Side-chain swaps in a nanobody against a BFN domain-containing protein

The target is a BFN domain-containing protein from Chitinophagaceae.

Target sequence: MTKKELHIIALSASESSPENYALILEEPQSKVRVPIIIGAFEAQSIAVYFERMKIARPLTYDLFKNTIESLNATVKEVVIHNLIDNVFHAWLIIENNNKEAIKIDARASDAIAIGIRFDAPVFIYDFVLDEASVAESEKRLSLLRGSLAHYSDEALEDLLEDLLRKEDYESAARIRDMIEKRRSRQR

Starting nanobody, numbered sequentially along the chain: QVQLQESGGGSVQAGGSLKLSCAASGRGFSIVQIGWFRQAPGQDREFVATIFSDGYAFYADSVKGRFTISRDNAKNTGYLQMNSLKPEDTAVYYCAALVLLRDGGPSLRQYWGQGTQVTVSS

This is the structural model for those sequences.
């Protein structure tokens, strides 16, 4: 199984729903893009790190960094190792003081938010990258290239049904909130 | 509060060039990502280009090789160099920025400019 490194190239936000973000990753040689739907908190935490913004108190992922370091460990890499029902599964690879590797199961968003605080590379297996680039993934990527504010109410409802069918309730809740906000404005 | 101001729009002949600017003003912010969208009459708003804070750029297929996005982080300003313009590029161009606000704990906000008209004559 071959790993490919990914780079974060964009955060895409919705004008109508500030709770929904797409984290866009790219494999730099093939230019294949992997969109990951994330919450506002995960997006804010990623942005704080990349912008090197000084904050008064540690955020949740800073606390994770401090805890790992307090145990004399480090994060060596993040591995997106599977795509199951449109949900990315990741490992946070931790190395302790004895150079033993520990795999921690994580959502891709959380693993990335923690891993970047250690400047750890983000990898994806080739077969996961291929699955993410299939025609259905291309349709999803097309919807994410612009702001979510450009989606029709029908497109949002179709996405919501698909996410619910695939039991991605976190993303479905975000899309449902967008639909409800649009309907409230029209009322 | 952050405001975006576009400039540089206008009319050109096909094959010509324009450079758009988007300047952000306000307090206590950092620009995570800045980009351009366009809307022709009767059409949906279309993604054009975006640039992340580290300089990584992403383009719509329709403008690759003709348009170049850049940013000056010190001036909080984004630029879109548009070369080899076609009549199909005629639209109102909107700057959009994803901004990290510092006040009261960090928060992300997306801001839009007012739009600038670009008209390309055949």
């Amino acid at each position: 199984m071959t790993k490919k490194e990914l780079h974060i190239i964009a955060l895409s936000a919705s004008e109508s729903s500030p709770e929904n973000y797409a984290l866009i990753l790219e494999e730099p040689q093939s230019k294949v893009r992997v969109p990951i739907i994330i919450g506002a908190f995960e997006a804010q935490s990623i942005a704080v790190y990349f912008e090197r913004m000084k904050i008064a108190r540690p955020l949740t992922y800073d606390l994770f960094k401090n805890t790992i370091e307090s145990l004399n460990a480090t994060v060596k890499e993040v591995v997106i190792h599977n795509l199951i029902d449109n949900v990315f599964h990741a490992w946070l690879i931790i190395e302790n003081n004895n150079k033993e590797a520990i795999k921690i199961d994580a959502r891709a968003s959380d693993a990335i938010a923690i891993g970047i605080r250690f400047d750890a590379p983000v990898f994806i297996y080739d077969f996961v990258l291929d699955e993410a680039s299939v025609a259905e993934s291309e349709k999803r990527l097309s919807l994410l290239r612009g702001s979510l504010a450009h989606y029709s109410d029908e497109a949002l409802e179709d996405l919501l049904e698909d996410l619910l069918r695939k039991e991605d309730y976190e993303s479905a809740a975000r899309i449902r909130d967008m639909i409800e906000k649009r309907r409230s404005r029209q009322r | 509060q952050v405001q975006l101001q576009e400039s540089g729009g206008g009319s050109v002949q096909a094959g010509g060039s324009l450079k758009l600017s988007c300047a952000a003003s306000g307090r206590g912010f950092s620009i995570v990502q800045i980009g351009w969208f366009r809307q022709a009459p009767g059409q949906d708003r279309e993604f054009v280009a975006t640039i992340f804070s580290d300089g990584y750029a992403f383009y719509a297929d329709s403008v690759k090789g003709r348009f170049t996005i850049s940013r000056d982080n010190a001036k909080n300003t984004g630029y879109l160099q548009m070369n080899s313009l076609k009549p199909e590029d005629t639209a109102v161009y909107y700057c959009a920025a994803l901004v990290l606000l510092r006040d009261g704990g960090p928060s992300l906000r997306q801001y839009w400019g007012q739009g600038t008209q670009v008209t390309v004559s055949s």

All structures and effects described here come from computation, not from experiment.

1. The first mutant is F52L/S53D/P106L. In the nanobody's CDR2 loop, Phe52 rests on target Ala10 and Ser53 hydrogen-bonds to target Glu51; in CDR3, Pro106 lies against target Val48, Ile55 and Leu59. The substitution is predicted to reduce affinity, so the starting design remains the running best. No reliable binding geometry emerges, but Asp53 may be repelled by the like-charged Glu51.

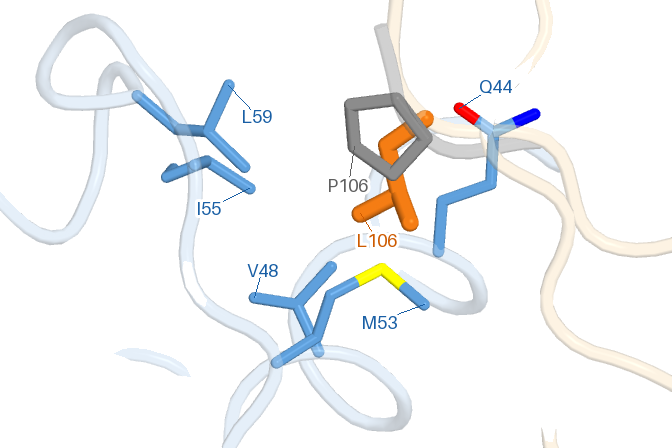
P106L overlaid on the earlier pose near target Val48, Ile55 and Leu59, with the old side chain gray, the new one orange and target residues blue. These views use one predicted model apiece and draw its polar contacts as dashes; some don't hold up in repeat predictions, and the text doesn't count them.

2. L101Q/P106R/L108F alters CDR3, where Leu101 grazes target Met53, Pro106 covers its nonpolar patch, and Leu108 meets target Tyr21, Ala43 and Gln44. In the model, this variant seems to bind less strongly than the running best. Its placement is uncertain; a charged arginine may suit the nonpolar patch poorly.

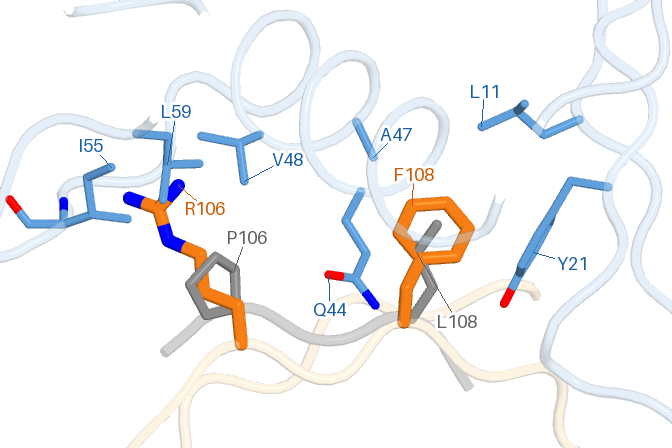
L108F and P106R overlaid on the earlier pose, near target Tyr21, Gln44 and Val48.

3. D54N/F58I/P106T replaces the same proline and two CDR2 residues: Asp54, which has no lasting contact, and Phe58, which leans on target Arg33. These swaps are predicted to favor binding, and the mutant becomes the running best. Thr106 keeps the contact with target Val48 and hydrogen-bonds to target Gln44 through both backbone and side chain. Ile58 still meets Arg33, and Asn54 brushes target Ile8 and Ile9. Threonine offers a hydroxyl and a backbone NH that proline lacks, a plausible source of the gain, although no swap is tested alone.

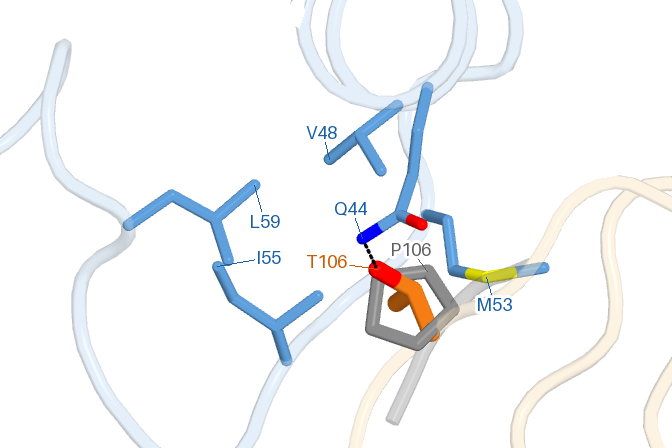
P106T with target Gln44, Val48 and Ile55.

4. S30D/T106D/S107G changes Ser30 in CDR1, hydrogen-bonded to target Glu51, along with Thr106, bonded to target Gln44, and Ser107, which skims that glutamine. The mutant is expected to bind far less avidly than the running best. It has no dependable pose; an aspartate facing Glu51 and the loss of the threonine hydroxyl are both possible causes.

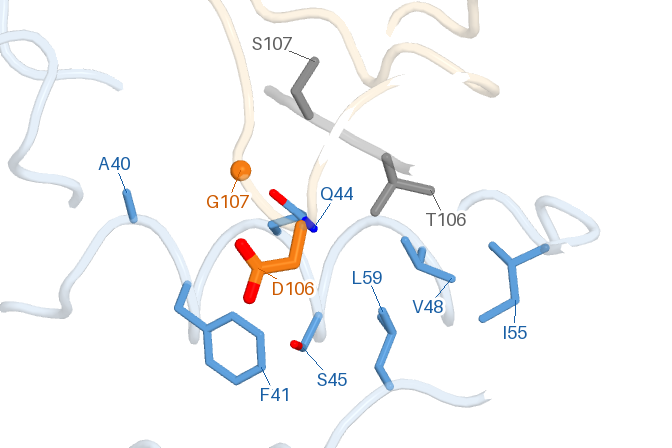
T106D and S107G overlaid on the earlier pose, near target Gln44 and Val48.

5. In V32I/Y56F/L100F, the outgoing Val32 touches target Glu51, and Tyr56 rests on target Ile9 while hydrogen-bonding to target Glu26 and Arg33. Leu100 nestles among target Ala47, Val48, Glu51 and Met53. It would seem that these swaps leave predicted affinity much lower. The new contacts cannot be established, but two larger side chains may crowd the target helix.

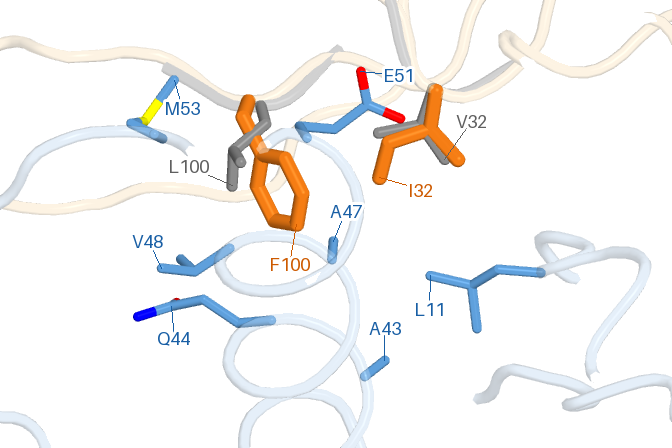
L100F and V32I overlaid on the earlier pose, near target Ala47, Val48 and Glu51.

6. G28T/T106P/S107P replaces Gly28, which has no stable target contact, and Thr106 and Ser107, both beside target Gln44. The substitution sharply reduces computed affinity. No trustworthy pose results. Proline cannot reproduce the side-chain hydrogen bond of Thr106, which may explain part of the loss.

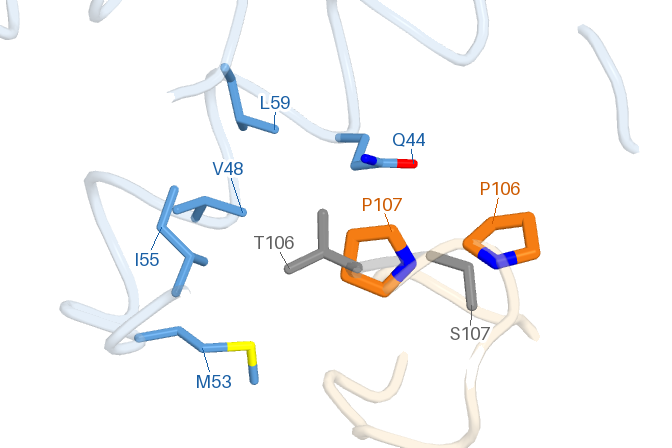
T106P and S107P overlaid on the earlier pose, near target Gln44 and Val48.

7. L98G/R102F/T106N again changes the partner of target Gln44. It also removes Leu98, which touches target Leu11, and Arg102, which lies on target Met53 and bonds to the backbone of target Lys54. This variant is predicted to bind much less strongly than the running best. Its geometry is unresolved, though glycine at 98 would give up a nonpolar contact.

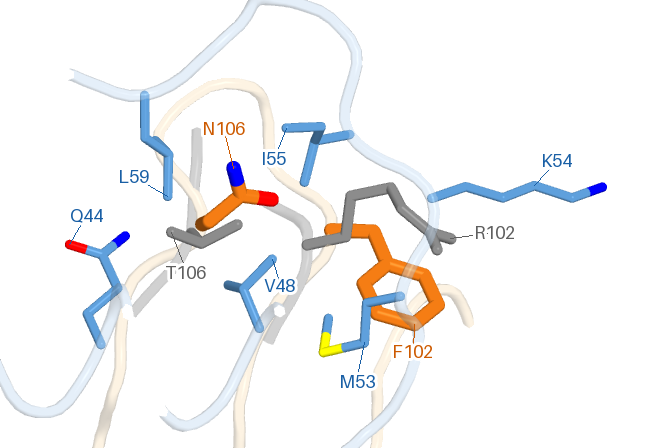
T106N and R102F with target Gln44, Met53 and Lys54.

8. I31L/Y56Q/T106K involves Ile31, in faint contact with target Glu51; Tyr56, bonded to target Glu26 and Arg33; and Thr106, bonded to target Gln44. Placed in the running best, these swaps seem highly unfavorable to modelled binding. No clear pose is found. Lysine may be too long to bond with Gln44 as threonine does.

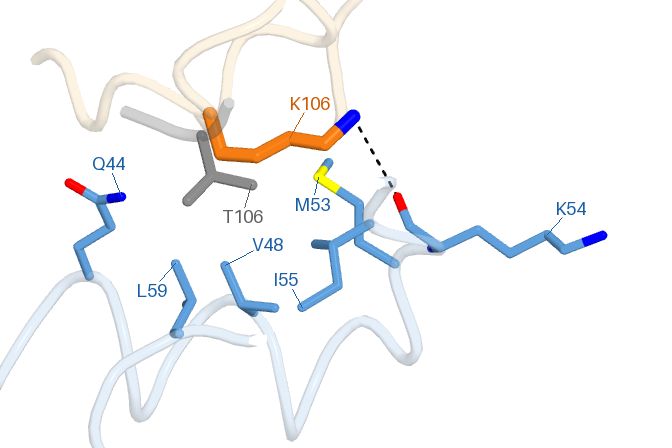
T106K with target Gln44, Val48 and Ile55.

9. F52M/Y56S/R102K exchanges Phe52, on target Ala10; Tyr56, at target Ile9, Glu26 and Arg33; and Arg102, at target Met53 and Lys54. By prediction, the mutant should bind more avidly than the running best, and it takes over that role. Met52 reaches target Ile8, Ile9, Ala10 and Phe50, and the binder's Ile58 gains a contact with Ile9. Ser56 and Lys102 still touch Ile9 and Met53, respectively, but lose their predecessors' hydrogen bonds. Broader nonpolar packing by the flexible methionine may outweigh those losses, although the three effects cannot be separated.

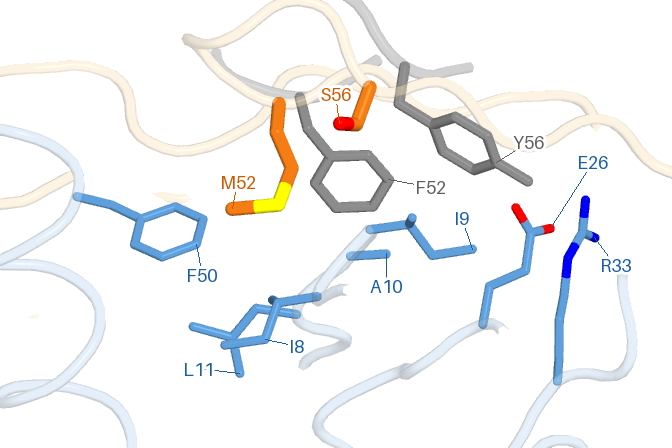
F52M and Y56S with target Ile8, Ile9, Ala10 and Phe50.

10. Q33T/S53R/L98D affects all three binding loops. Gln33 bonds to the backbone of target Leu11, Ser53 bonds to target Glu51, and Leu98 sits against target Leu11 and Tyr21. The swaps appear to leave computed affinity far lower. The pose is uncertain, but threonine may fall short of the backbone, and aspartate is a poor match for nonpolar neighbors.

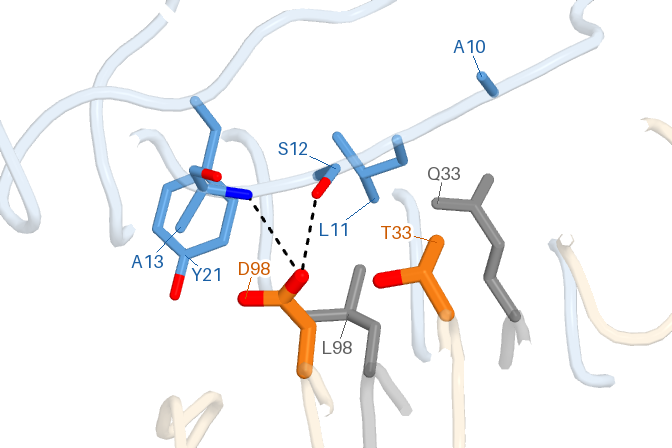
L98D and Q33T with target Leu11, Ala13 and Tyr21.

11. I31T/S53T/S56H replaces Ile31 and Ser53, both at target Glu51, and Ser56, on target Ile9. The substitution reduces predicted affinity. Yet Thr31 still grazes Glu51, Thr53 keeps the hydrogen bond and adds packing there, and His56 still meets Ile9. These contacts do not explain the decline.

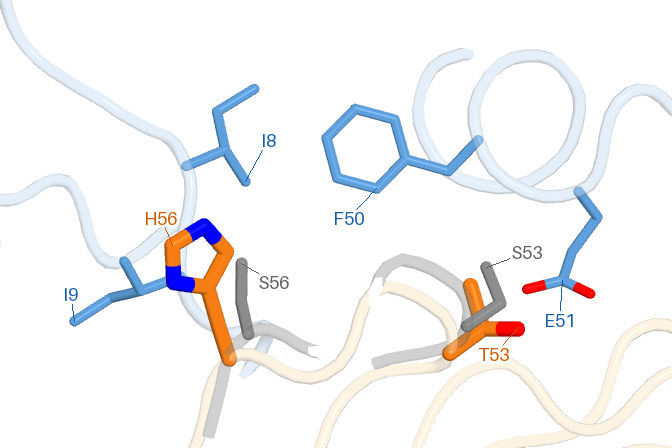
S53T and S56H with target Ile9, Phe50 and Glu51.

12. I31L/S53D/Y59H changes the same two neighbors of target Glu51, plus the binder's Tyr59, which makes no persistent contact. In the calculation, this variant seems to bind far less strongly than the running best. It cannot be placed reliably. As in mutant 1, repulsion between Asp53 and the target glutamate is a reasonable suspicion.

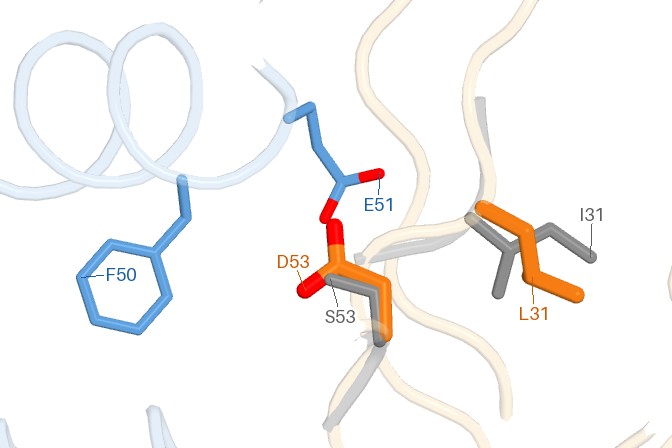
S53D and I31L overlaid on the earlier pose, near target Phe50 and Glu51.

13. S53K/S56T/L98Y swaps Ser53, bonded to target Glu51; Ser56, on target Ile9; and Leu98, on target Leu11 and Tyr21. The combination is computed to be strongly unfavorable to binding. Lys53 forms a salt bridge with Glu51, Thr56 retains Ile9, and Tyr98 meets target Ser12, Ala13 and Tyr21, bonding to the Ala13 backbone. However, the nanobody shifts, position 98 leaves Leu11, and Ile58 loses target Arg33. The larger side chains may win their new bonds at the expense of overall fit.

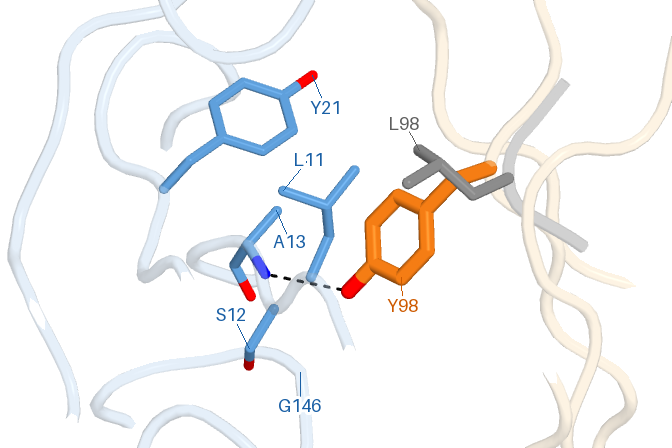
L98Y with target Leu11, Ser12, Ala13 and Tyr21.

14. S53R/L98F/L100Q removes Ser53 from target Glu51, Leu98 from target Leu11 and Tyr21, and Leu100 from the patch around target Val48. The mutant is expected to bind much less avidly than the running best. No convincing pose emerges. Extra bulk at 53 and 98, or a polar amide on a largely nonpolar patch, could be responsible.

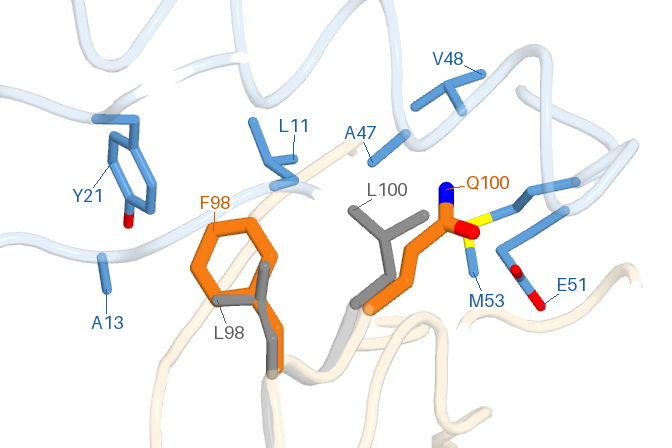
L100Q and L98F overlaid on the earlier pose, near target Leu11, Tyr21 and Val48.

15. S56A/I58F/L100F replaces Ser56, on target Ile9; Ile58, on target Ile9 and Arg33; and Leu100, against the target helix. It would seem that modelled affinity ends up far lower. The new contacts are undetermined. This mutant shares L100F with mutant 5, suggesting, without proving, that a ring fits badly where leucine sits.

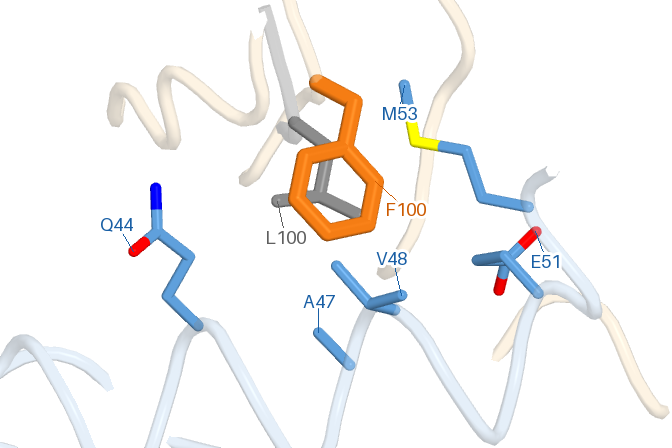
L100F with target Ala47, Val48, Glu51 and Met53.

16. S56Y/I58Y changes two CDR2 residues that touch target Ile9, with Ile58 also meeting target Arg33. The substitution is predicted to reduce affinity. Tyr56 keeps Ile9 and hydrogen-bonds to target His7, whereas Tyr58 keeps only Arg33. The packing lost at 58 may matter more than the added bond.

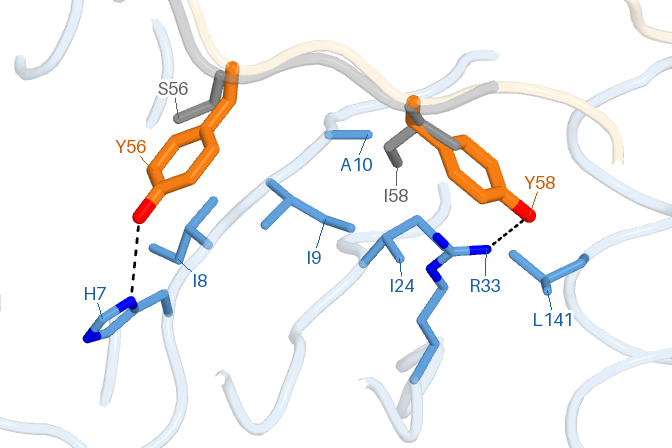
I58Y and S56Y with target His7, Ile9 and Arg33.

17. I31Y/Q33V lies in CDR1, where Ile31 brushes target Glu51 and Gln33 bonds to the backbone of target Leu11. As modelled, the variant seems to bind much less strongly than the running best. Its pose is unreliable. Valine's side chain cannot hydrogen-bond, which may account for the loss, though the bulky tyrosine could contribute.

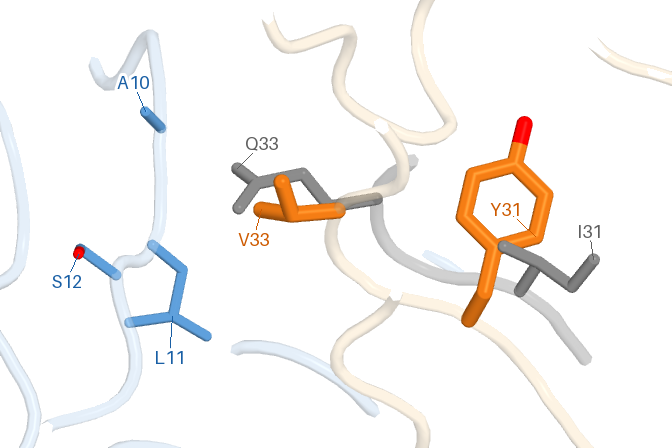
Q33V and I31Y overlaid on the earlier pose, near target Ala10, Leu11 and Ser12.

18. S30K/S107P replaces Ser30, hydrogen-bonded to target Glu51, and Ser107, which by now has no steady contact. Placed in the running best, the pair is predicted to favor binding, and it is kept. Lys30 bonds to the Glu51 backbone and lies against target Met53. Pro107 skims target Gln44, and the binder's Gly105 gains a backbone hydrogen bond to that glutamine, while Thr106 leaves target Val48. Lysine's reach, proline's stiffening of the loop, or both may supply the gain. The setback in mutant 6 therefore does not rule out proline at 107 in other combinations.

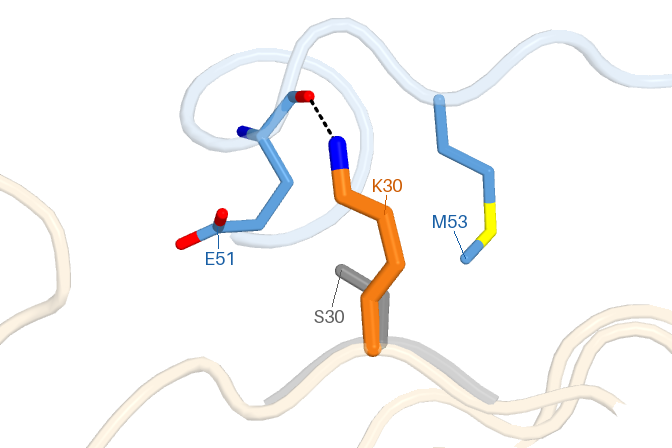
S30K with target Glu51 and Met53.

The best design overall is mutant 18, which accumulates S30K/F52M/D54N/Y56S/F58I/R102K/P106T/S107P. Its interface is modelled with confidence, and it is predicted to bind far better than the starting nanobody.

Final sequence: QVQLQESGGGSVQAGGSLKLSCAASGRGFKIVQIGWFRQAPGQDREFVATIMSNGSAIYADSVKGRFTISRDNAKNTGYLQMNSLKPEDTAVYYCAALVLLKDGGTPLRQYWGQGTQVTVSS

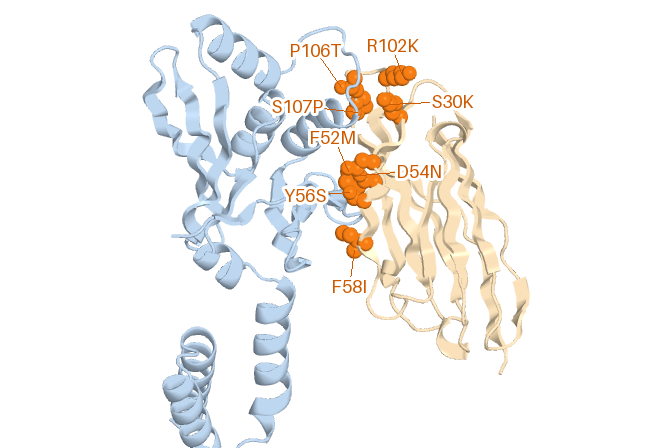
The final complex, with the target pale blue, the binder pale orange and side chains that differ from the start as orange spheres.

The predictions favor a binder that covers this target's nonpolar patches with nonaromatic hydrophobic side chains. Met52 and Ile58 lie over the target strand at Ile9 and Ala10, Leu98 meets target Leu11 and Tyr21, and Leu100 and Leu108 line the target helix from Ala43 to Glu51.

Around this core, they favor polar groups of suitable length: Gln33 for the target Leu11 backbone, a small Ser53 for target Glu51, Lys30 for that glutamate's backbone, and Thr106 with the Gly105 backbone for target Gln44. Serine suffices at binder position 56, and lysine at 102. Framework Arg45 and Trp112, never varied, engage target Glu15.

Because the swaps always come in groups, single-position lessons remain inferences. With that caution, the predictions disfavor acidic residues facing target Glu51, long basic residues at binder position 53, rings or polar groups in place of Leu98 and Leu100, and replacement of Gln33 or Thr106. They also suggest that an extra hydrogen bond or salt bridge is worth little if it disturbs the surrounding packing.